# A nanobody on the helical face of a STAS/SEC14 domain protein

The starting design was a 122-residue nanobody, modelled against a helical surface of a STAS/SEC14 domain-containing protein from Rhodobacterales.

Target sequence: MFKETLTERDDVIGLVCEGKLTETEFKQMHALLHERLGTTDNPGLVLDLTSFEGYEEPSAMLEDLKVDIAHANDFGRIAVVGERRWCTGARL

Starting nanobody: QVQLVESGGGLVQAGGSLRLSCAASGSTSNIKIMGWYRQAPGKQRELVAVIVFGVGTIYADSVEGRSTISSDNAKNTVYLQLSSLKPEDTAVYYCNALAVDSGGSREYYDYWGQGTQVTVSS

A model of the two together, with the target as the first chain:
């Protein structure tokens, strides 16, 4: 599952991911990011992946990659917290 | 601005093989992902296999070990080799290409082919 954090701010988006995430959950996350990117230019992104266990199915991984490809330059600073295997894609 | 043309579908006996082809034309330089989905009657469209260019390939669990996706050198055509076909593989197979706009806030653009029927008889 995932949920939004830092909801009181409009200059940064916070997300917590827990367990294995499904294709549907990544599509929901992408829709949230699109909504926030429509209201704020280049917000910061904070990803808490400390409890993230990966993808429930291959199509979930594809949805995650679609987000990365589409929005690579749409955020300001990105901070990723969690196991090293999940943090290797974090860049500014 | 991208057109996709599938070929290679047809009727095949269980245990057989098919190779599906998808040729992309038009504004193809922004395509980042190409591949195949399928839809059986009364079911939702589902992933089969995709190439994420510069990254790798992703296969649905149902075809892992029985399929190979590849592309030509120009990356305008992708191929799906299906082997050990089962009646459950009967579906319309759709080519999909995902392109990314290079403008400000980025958007996905999905392009879909017309579909090619694959029928696996027992």
């Amino acid at each position: 599952m995932f949920k939004e954090t830092l909801t009181e701010r409009d200059d940064v988006i916070g997300l917590v991911c827990e367990g294995k995430l499904t294709e549907t959950e990544f599509k929901q996350m992408h829709a949230l990011l699109h909504e926030r990117l429509g209201t704020t230019d280049n917000p910061g992104l904070v990803l808490d992946l400390t409890s993230f266990e990966g993808y429930e199915e291959p199509s979930a991984m594809l949805e995650d990659l679609k987000v990365d490809i589409a929005h690579a330059n749409d955020f300001g600073r990105i901070a990723v917290v969690g196991e090293r295997r999940w943090c290797t894609g974090a860049r500014l | 601005q991208v057109q996709l043309v599938e070929s290679g579908g047809g009727l095949v006996q269980a245990g057989g093989s098919l190779r599906l082809s998808c040729a992309a034309s038009g504004s193809t330089s922004n395509i980042k992902i190409m591949g195949w989905y399928r839809q059986a009657p009364g079911k939702q469209r589902e992933l089969v296999a995709v190439i994420v260019f510069g990254v790798g390939t992703i296969y649905a669990d149902s075809v892992e070990g029985r399929s190979t996706i590849s592309s030509d050198n120009a990356k305008n055509t992708v191929y799906l080799q299906l082997s050990s076909l089962k009646p459950e593989d009967t579906a319309v197979y759709y080519c999909n290409a995902l392109a990314v706009d290079s403008g400000g806030s980025r958007e996905y653009y999905d392009y879909w082919g017309q579909g090619t029927q694959v029928t696996v008889s027992s």

The binder's CDR2 and nearby framework covered target Pro58 to Leu62, CDR1 reached Leu62 and Ile69, and CDR3 lay against His30, Lys66 and Ala70. Residues are numbered sequentially along each chain, not by an antibody scheme. All structures and effects on binding described here were computed, not measured in a laboratory.

## CDR3 and its neighbours

The first round combined V55L, L98F and R106H, and predicted binding improved. In CDR2, Leu55 reached target Leu65, where valine had made no lasting contact. In CDR3, Phe98 kept the packing against target Lys66, while His106 replaced a loosely placed arginine, packing on target Leu37 and hydrogen bonding to His34 and Asp74. Better surface coverage probably helped, though no single mutation could be credited. All three were carried forward as the current lead.

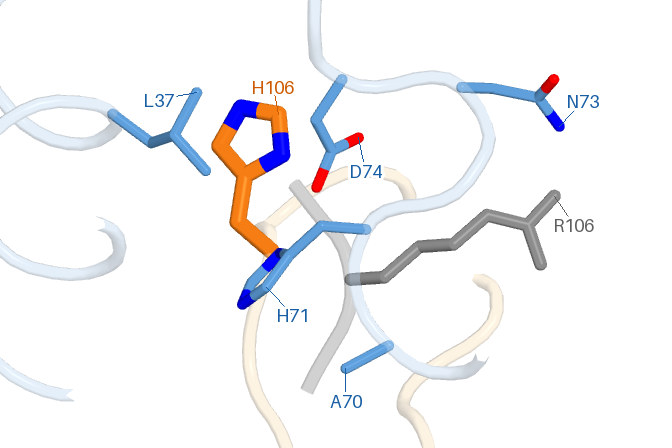
R106H near target Leu37, His71 and Asp74, with the old side chain gray, the new one orange and target residues blue. Here and below, any dashes link polar atoms that lie close in one sampled model; the description keeps to bonds found in a majority of the models.

With V100L and Y108D, both in CDR3, the next variant was expected to come out about level with the current lead. Leu100 kept target Ala70 but lost Ile69. Asp108 traded tyrosine's packing on target His30 and His34 for hydrogen bonds to them and to His71, which may have compensated. The current lead stayed.

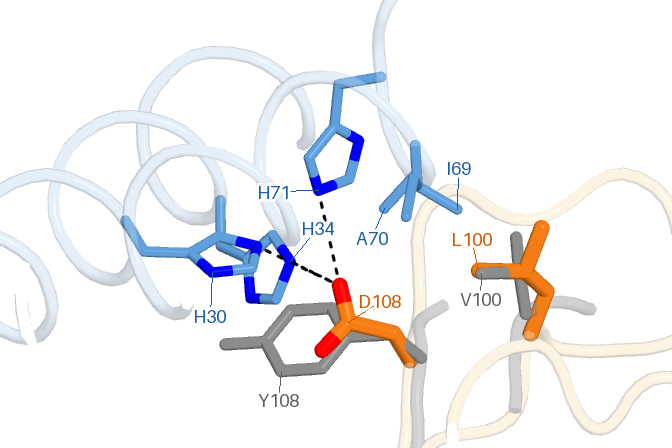
Y108D and V100L near target His30, His34, Ile69 and Ala70.

With I33L and F98N, the binder was predicted to grip far less well. In CDR1, Ile33 had spanned target Leu62, Lys66 and Ile69, whereas leucine, the same size but differently branched, reached only Lys66. Small, polar Asn98 scarcely met that lysine, whose long hydrocarbon stem probably suits a greasier partner.

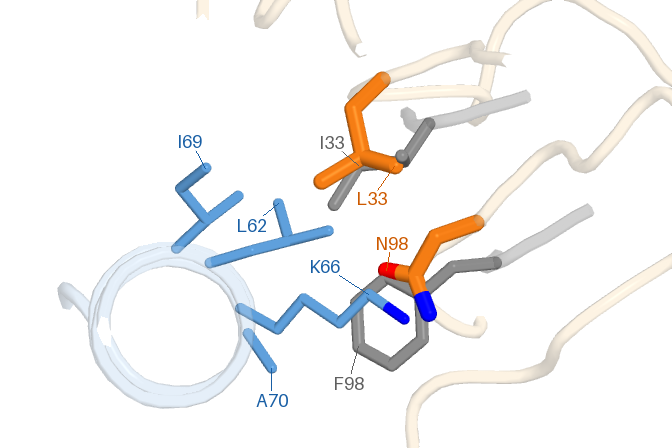
I33L and F98N near target Leu62, Lys66 and Ile69.

## Around target Ile69 and Ala70

Introducing K32I and D110E impaired modelled binding. Ile32 in CDR1 packed on target Ile69 as lysine had, and Glu110 in CDR3 preserved aspartate's salt bridge to target Lys66. Binder Val100 slipped off Ile69, but the contacts otherwise offered little explanation.

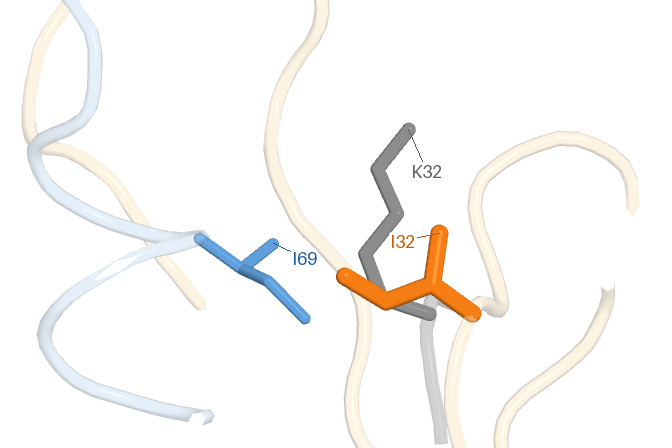
K32I beside target Ile69.

The variant carrying V50I, F98L and Y108N was a far weaker predicted binder. It had no reliable placement on the target, so its contacts could not be read. Removing the aromatic rings from CDR3 while enlarging the CDR2 residue facing target Leu62 may have been too disruptive.

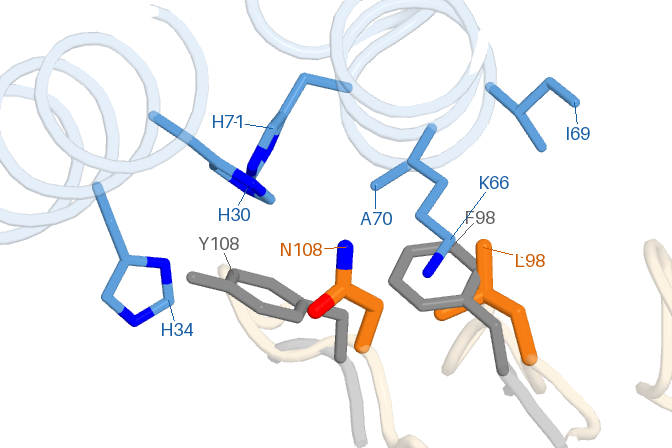
Y108N and F98L near target His30, His34, Lys66 and Ala70.

Computed binding fell after K32N, H106R and Y108V. Asn32 still touched target Ile69. Arg106 bonded to the backbone of target Ile69 and Ala70 but gave up histidine's contacts with His34, Leu37 and Asp74, and Val108 retained only Ala70. CDR3's withdrawal from the His30 to Leu37 stretch was a plausible cause.

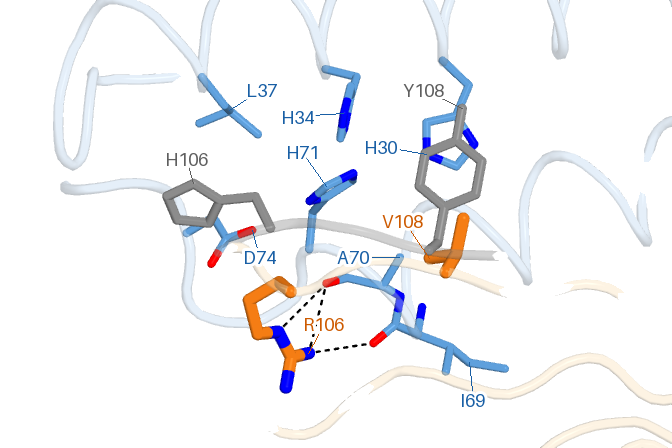
H106R and Y108V near target His30, His34, Leu37, Ala70 and Asp74.

## CDR2 and the patch from target Pro58 to Leu65

A variant with V50I, I58H and D110E was expected to fall behind the current lead. Ile50 stayed on target Leu62, but His58 in CDR2 only grazed Pro58, where isoleucine had covered Pro58, Met61 and Leu62. A polar ring probably suited this nonpolar patch poorly. Glu110 kept its salt bridge but came near the like-charged target Glu63.

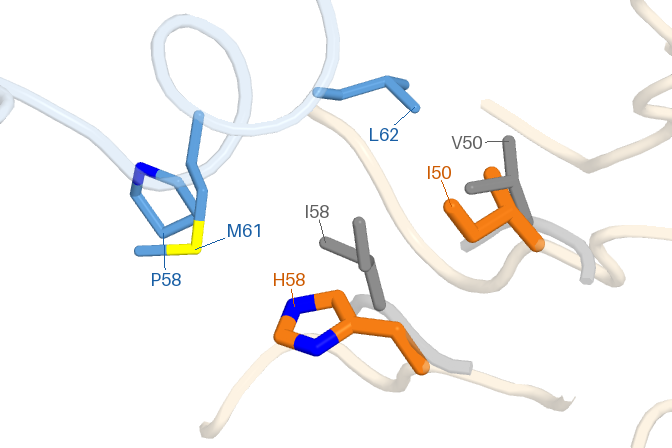
I58H and V50I beside target Pro58, Met61 and Leu62.

With V50A, V52L and Y108T, the modelled grip was about the same. Ala50 still met target Leu62, and the longer Leu52 added Leu62 to valine's contact with Leu65. Thr108 lost the target histidines and only brushed Ala70. Extra CDR2 packing may have offset the CDR3 losses, and the current lead was kept.

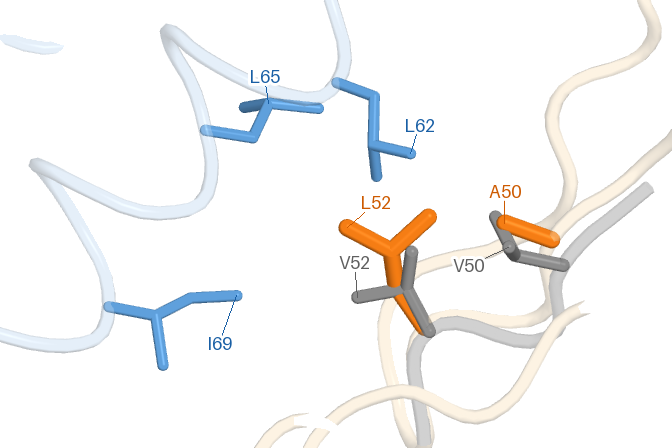
V52L and V50A near target Leu62, Leu65 and Ile69.

Together, V52Y, Y59H and Y108W weakened predicted binding. Tyr52 remained on target Leu65, and position 59 in CDR2 stayed marginal to Pro58. Trp108 left the target histidines for Lys66 and Ile69, while framework Leu47 lost target Ser59 and Leu62. The larger rings may have shifted the binder's seating.

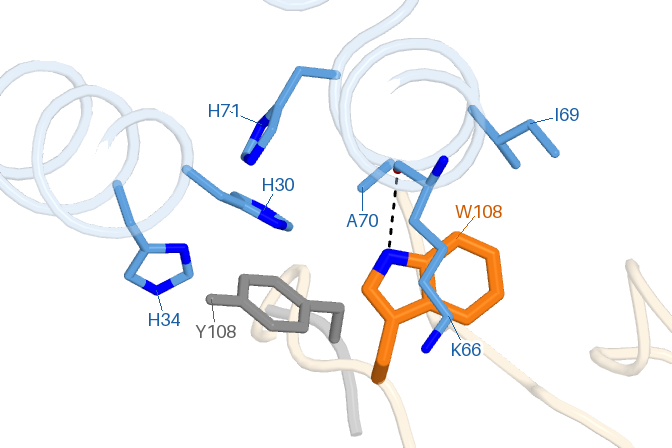
Y108W near target His30, His34, Lys66, Ile69 and Ala70.

The combination K32V, L55K and V100M gave a weaker binder in the model. Val32 kept target Ile69, and Lys55 lay across Leu65 and Ile69, bringing a charge to a nonpolar surface. Met100 lost Ile69, and binder His106 and Tyr108 lost target Leu37 and Ala70, respectively, suggesting a looser CDR3.

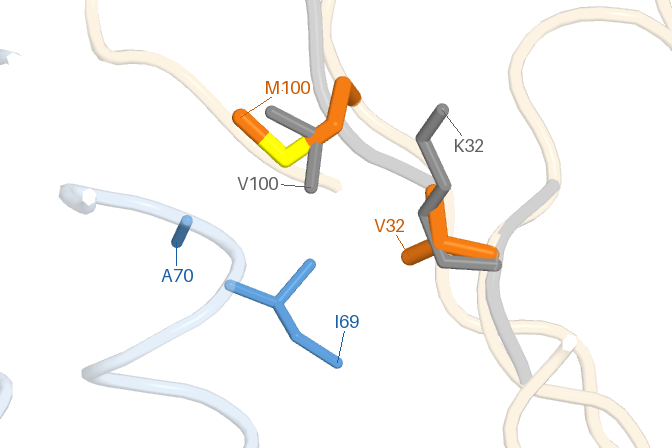
V100M and K32V beside target Ile69 and Ala70.

Predicted binding dropped sharply after V52H, V100F and Y108R. No dependable complex emerged. Both valines had rested on aliphatic target residues, Leu65 for one and Ile69 and Ala70 for the other, so rings may have crowded those sites.

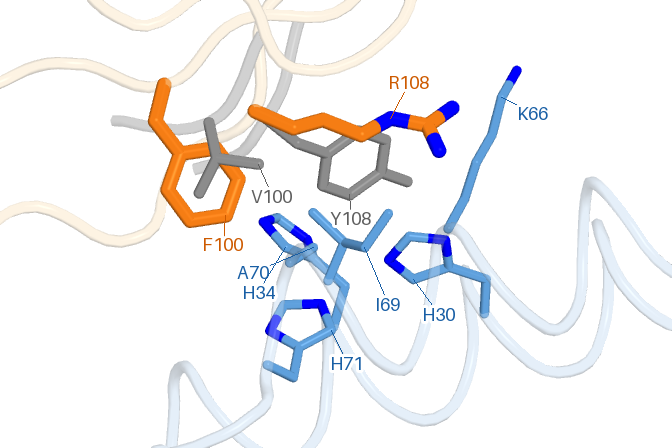
Y108R and V100F, overlaid on the earlier design's pose, near target His30, His34, Ile69 and Ala70.

## Target Lys66 and the histidine side

With F98L and Y108H, the design was expected to trail the current lead. Leu98 still packed on target Lys66, though with less surface to offer. His108 gained a hydrogen bond to target His30 but lost His34, and binder Val100 left target Ile69. The new bond apparently did not repay the lost packing.

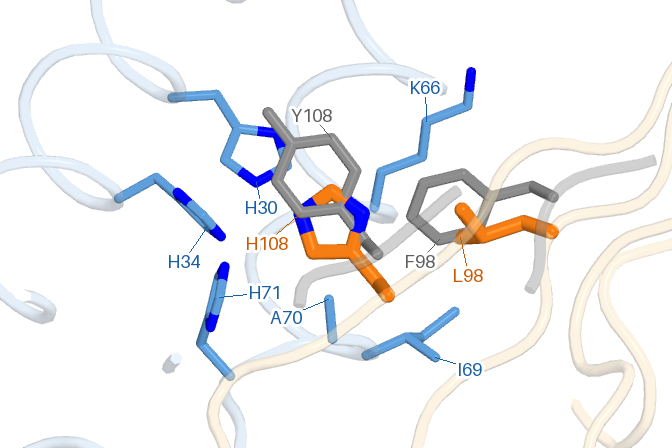
Y108H and F98L near target His30, His34, Lys66 and Ala70.

With I33T, F98M and E107Y, the computed grip was much poorer. Met98 held target Lys66, and Tyr107 in CDR3 packed on His34, which glutamate had only skimmed. However, the shorter, polar Thr33 lost target Leu62 and Ile69 and hardly reached Lys66, probably leaving the centre underfilled.

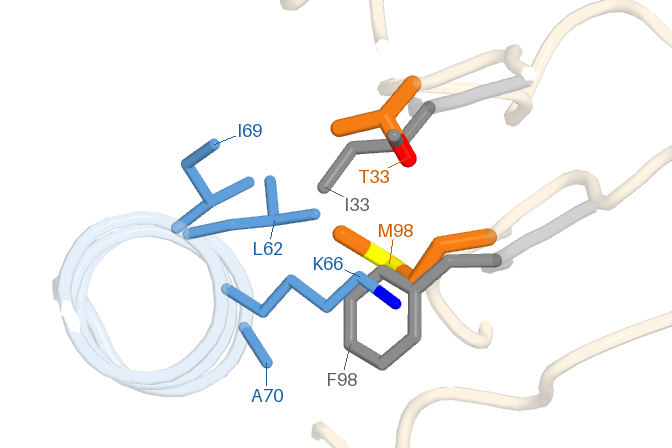
I33T and F98M near target Leu62, Lys66 and Ile69.

Introducing H106F and D110E improved predicted binding. Phe106 gave up histidine's hydrogen bonds and lay against target His34, Leu37 and Gly38, where glycine's lack of a side chain plausibly left room for a flat ring. Glu110 kept the Lys66 salt bridge, and binder Phe98 gained target Ala70. Since D110E had also appeared in weaker variants, Phe106 was the likelier contributor, although it was not tested alone. This design became the current lead.

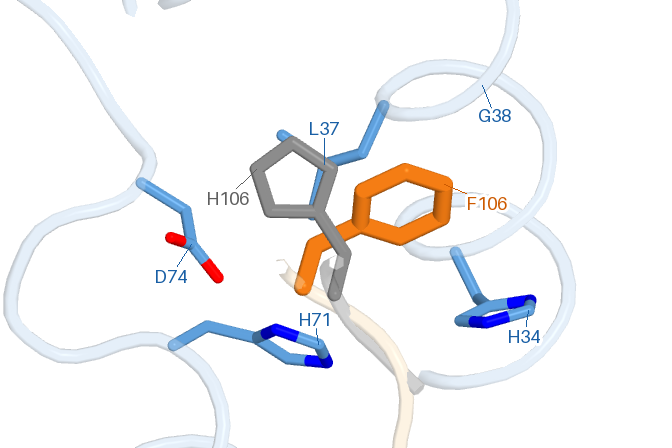
H106F near target His34, Leu37, Gly38 and Asp74.

Against this new lead, K32Y, I58V and Y108S made a far weaker predicted binder. Tyr32 kept target Ile69, but the shorter Val58 lost Leu62, and Ser108 had only glancing contact with His30 and Ala70. Binder Glu107 also lost a hydrogen bond to target His34. Packing seemed to have thinned at both ends of the site.

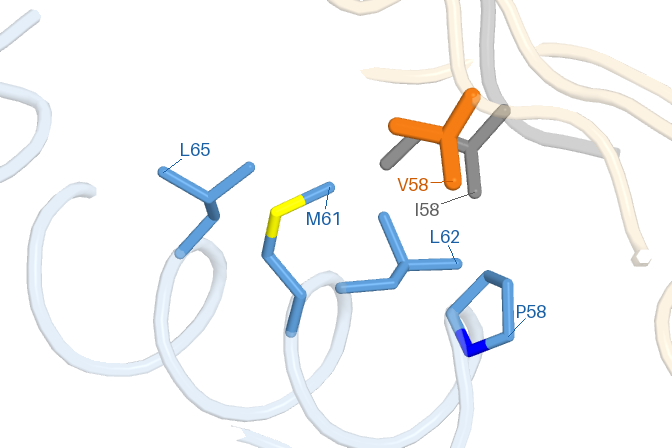
I58V beside target Pro58, Met61 and Leu62.

Modelled binding declined after F106M and Y108H. Both residues kept their predecessors' packing partners, and His108 added a hydrogen bond to target His30, while binder Glu107 lost its bond to His34. These small differences explained little, though flexible methionine may have fitted less snugly than a rigid ring.

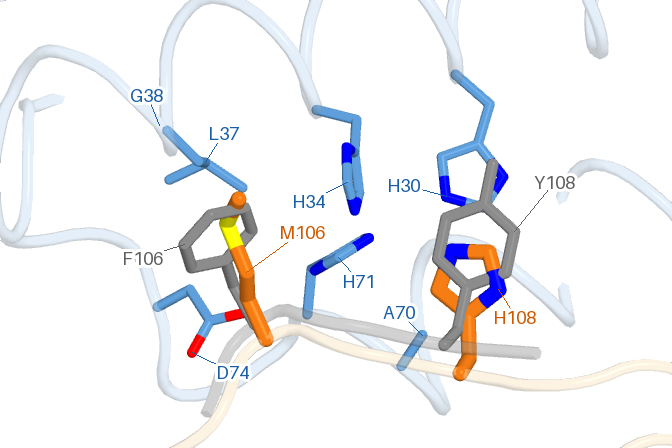
F106M and Y108H near target His30, His34, Leu37 and Gly38.

## Across the two target helices

The variant with I33V, F98E and Y108S was expected to finish far behind the current lead. Glu98 formed a salt bridge with target Lys66 but lost Ala70. Val33 no longer packed firmly, and Ser108 had no stable partner. Charge pairing apparently could not make up for so much lost packing.

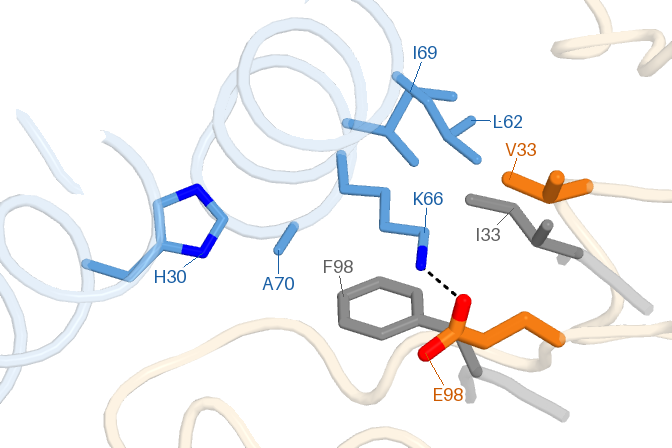
F98E and I33V near target Leu62, Lys66, Ile69 and Ala70.

With I33L, I58V and Y108R, the predicted grip was far worse. Leu33 lost target Ile69, Val58 kept only Pro58, and Arg108 made no sustained contact. Binder Phe106 also moved from target His34, Leu37 and Gly38 to Lys66, suggesting that CDR3 had rearranged.

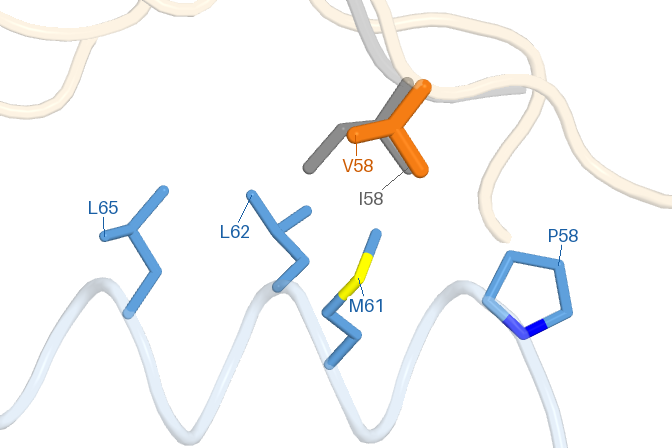
I58V near target Pro58, Met61 and Leu62.

Introducing V52W and F106M severely impaired computed binding, and the binder could not be placed with confidence. Met106 had been compatible with a bound pose earlier, so bulky tryptophan at the position facing target Leu65 was the likelier disruption.

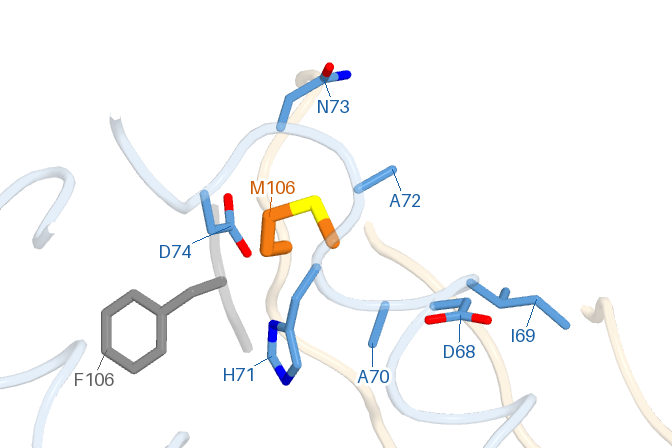
F106M, overlaid on the earlier design's pose, with target Asp68 to Asp74.

## The whole interface

The best design came from the fourteenth round and differed from the start by V55L, L98F, R106F and D110E. Its predicted binding was far better than the starting design's, and its interface was modelled with confidence.

Final nanobody: QVQLVESGGGLVQAGGSLRLSCAASGSTSNIKIMGWYRQAPGKQRELVAVIVFGLGTIYADSVEGRSTISSDNAKNTVYLQLSSLKPEDTAVYYCNAFAVDSGGSFEYYEYWGQGTQVTVSS

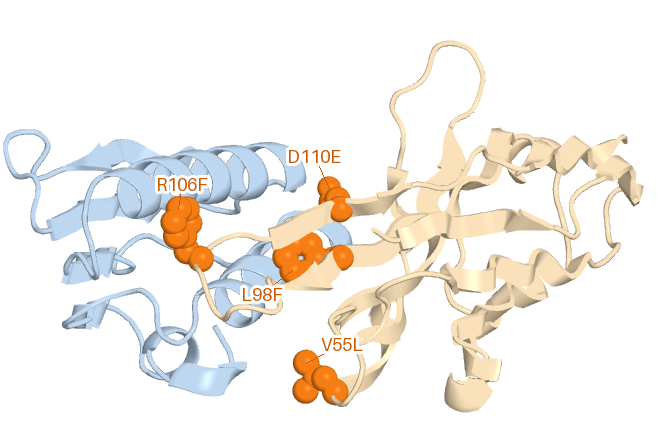
The final complex, with the target pale blue, the binder pale orange and side chains that differ from the start as orange spheres.

The predictions favored continuous nonpolar coverage of the target from Pro58 to Ala70, although every inference came from combined mutations. Binder Ile33 spanned target Leu62, Lys66 and Ile69, and Ile58 covered Pro58, Met61 and Leu62. Every variant replacing either isoleucine fared worse. Modest aliphatic side chains at binder positions 47, 50, 52, 55 and 100 completed the surface, with Lys32 resting on target Ile69.

In CDR3, the models favored Phe98 against target Lys66, an acid at 110 to pair with that lysine's charge, and Phe106 over target His34, Leu37 and Gly38. Tyr108 suited the target histidines, with Glu107 bonding to His34, though aspartate or threonine at 108 was tolerated alongside other changes. The predictions argued against rings at binder positions 52 and 100, smaller or polar residues at 33, 58 and 98, and giving up broad packing for an isolated polar bond.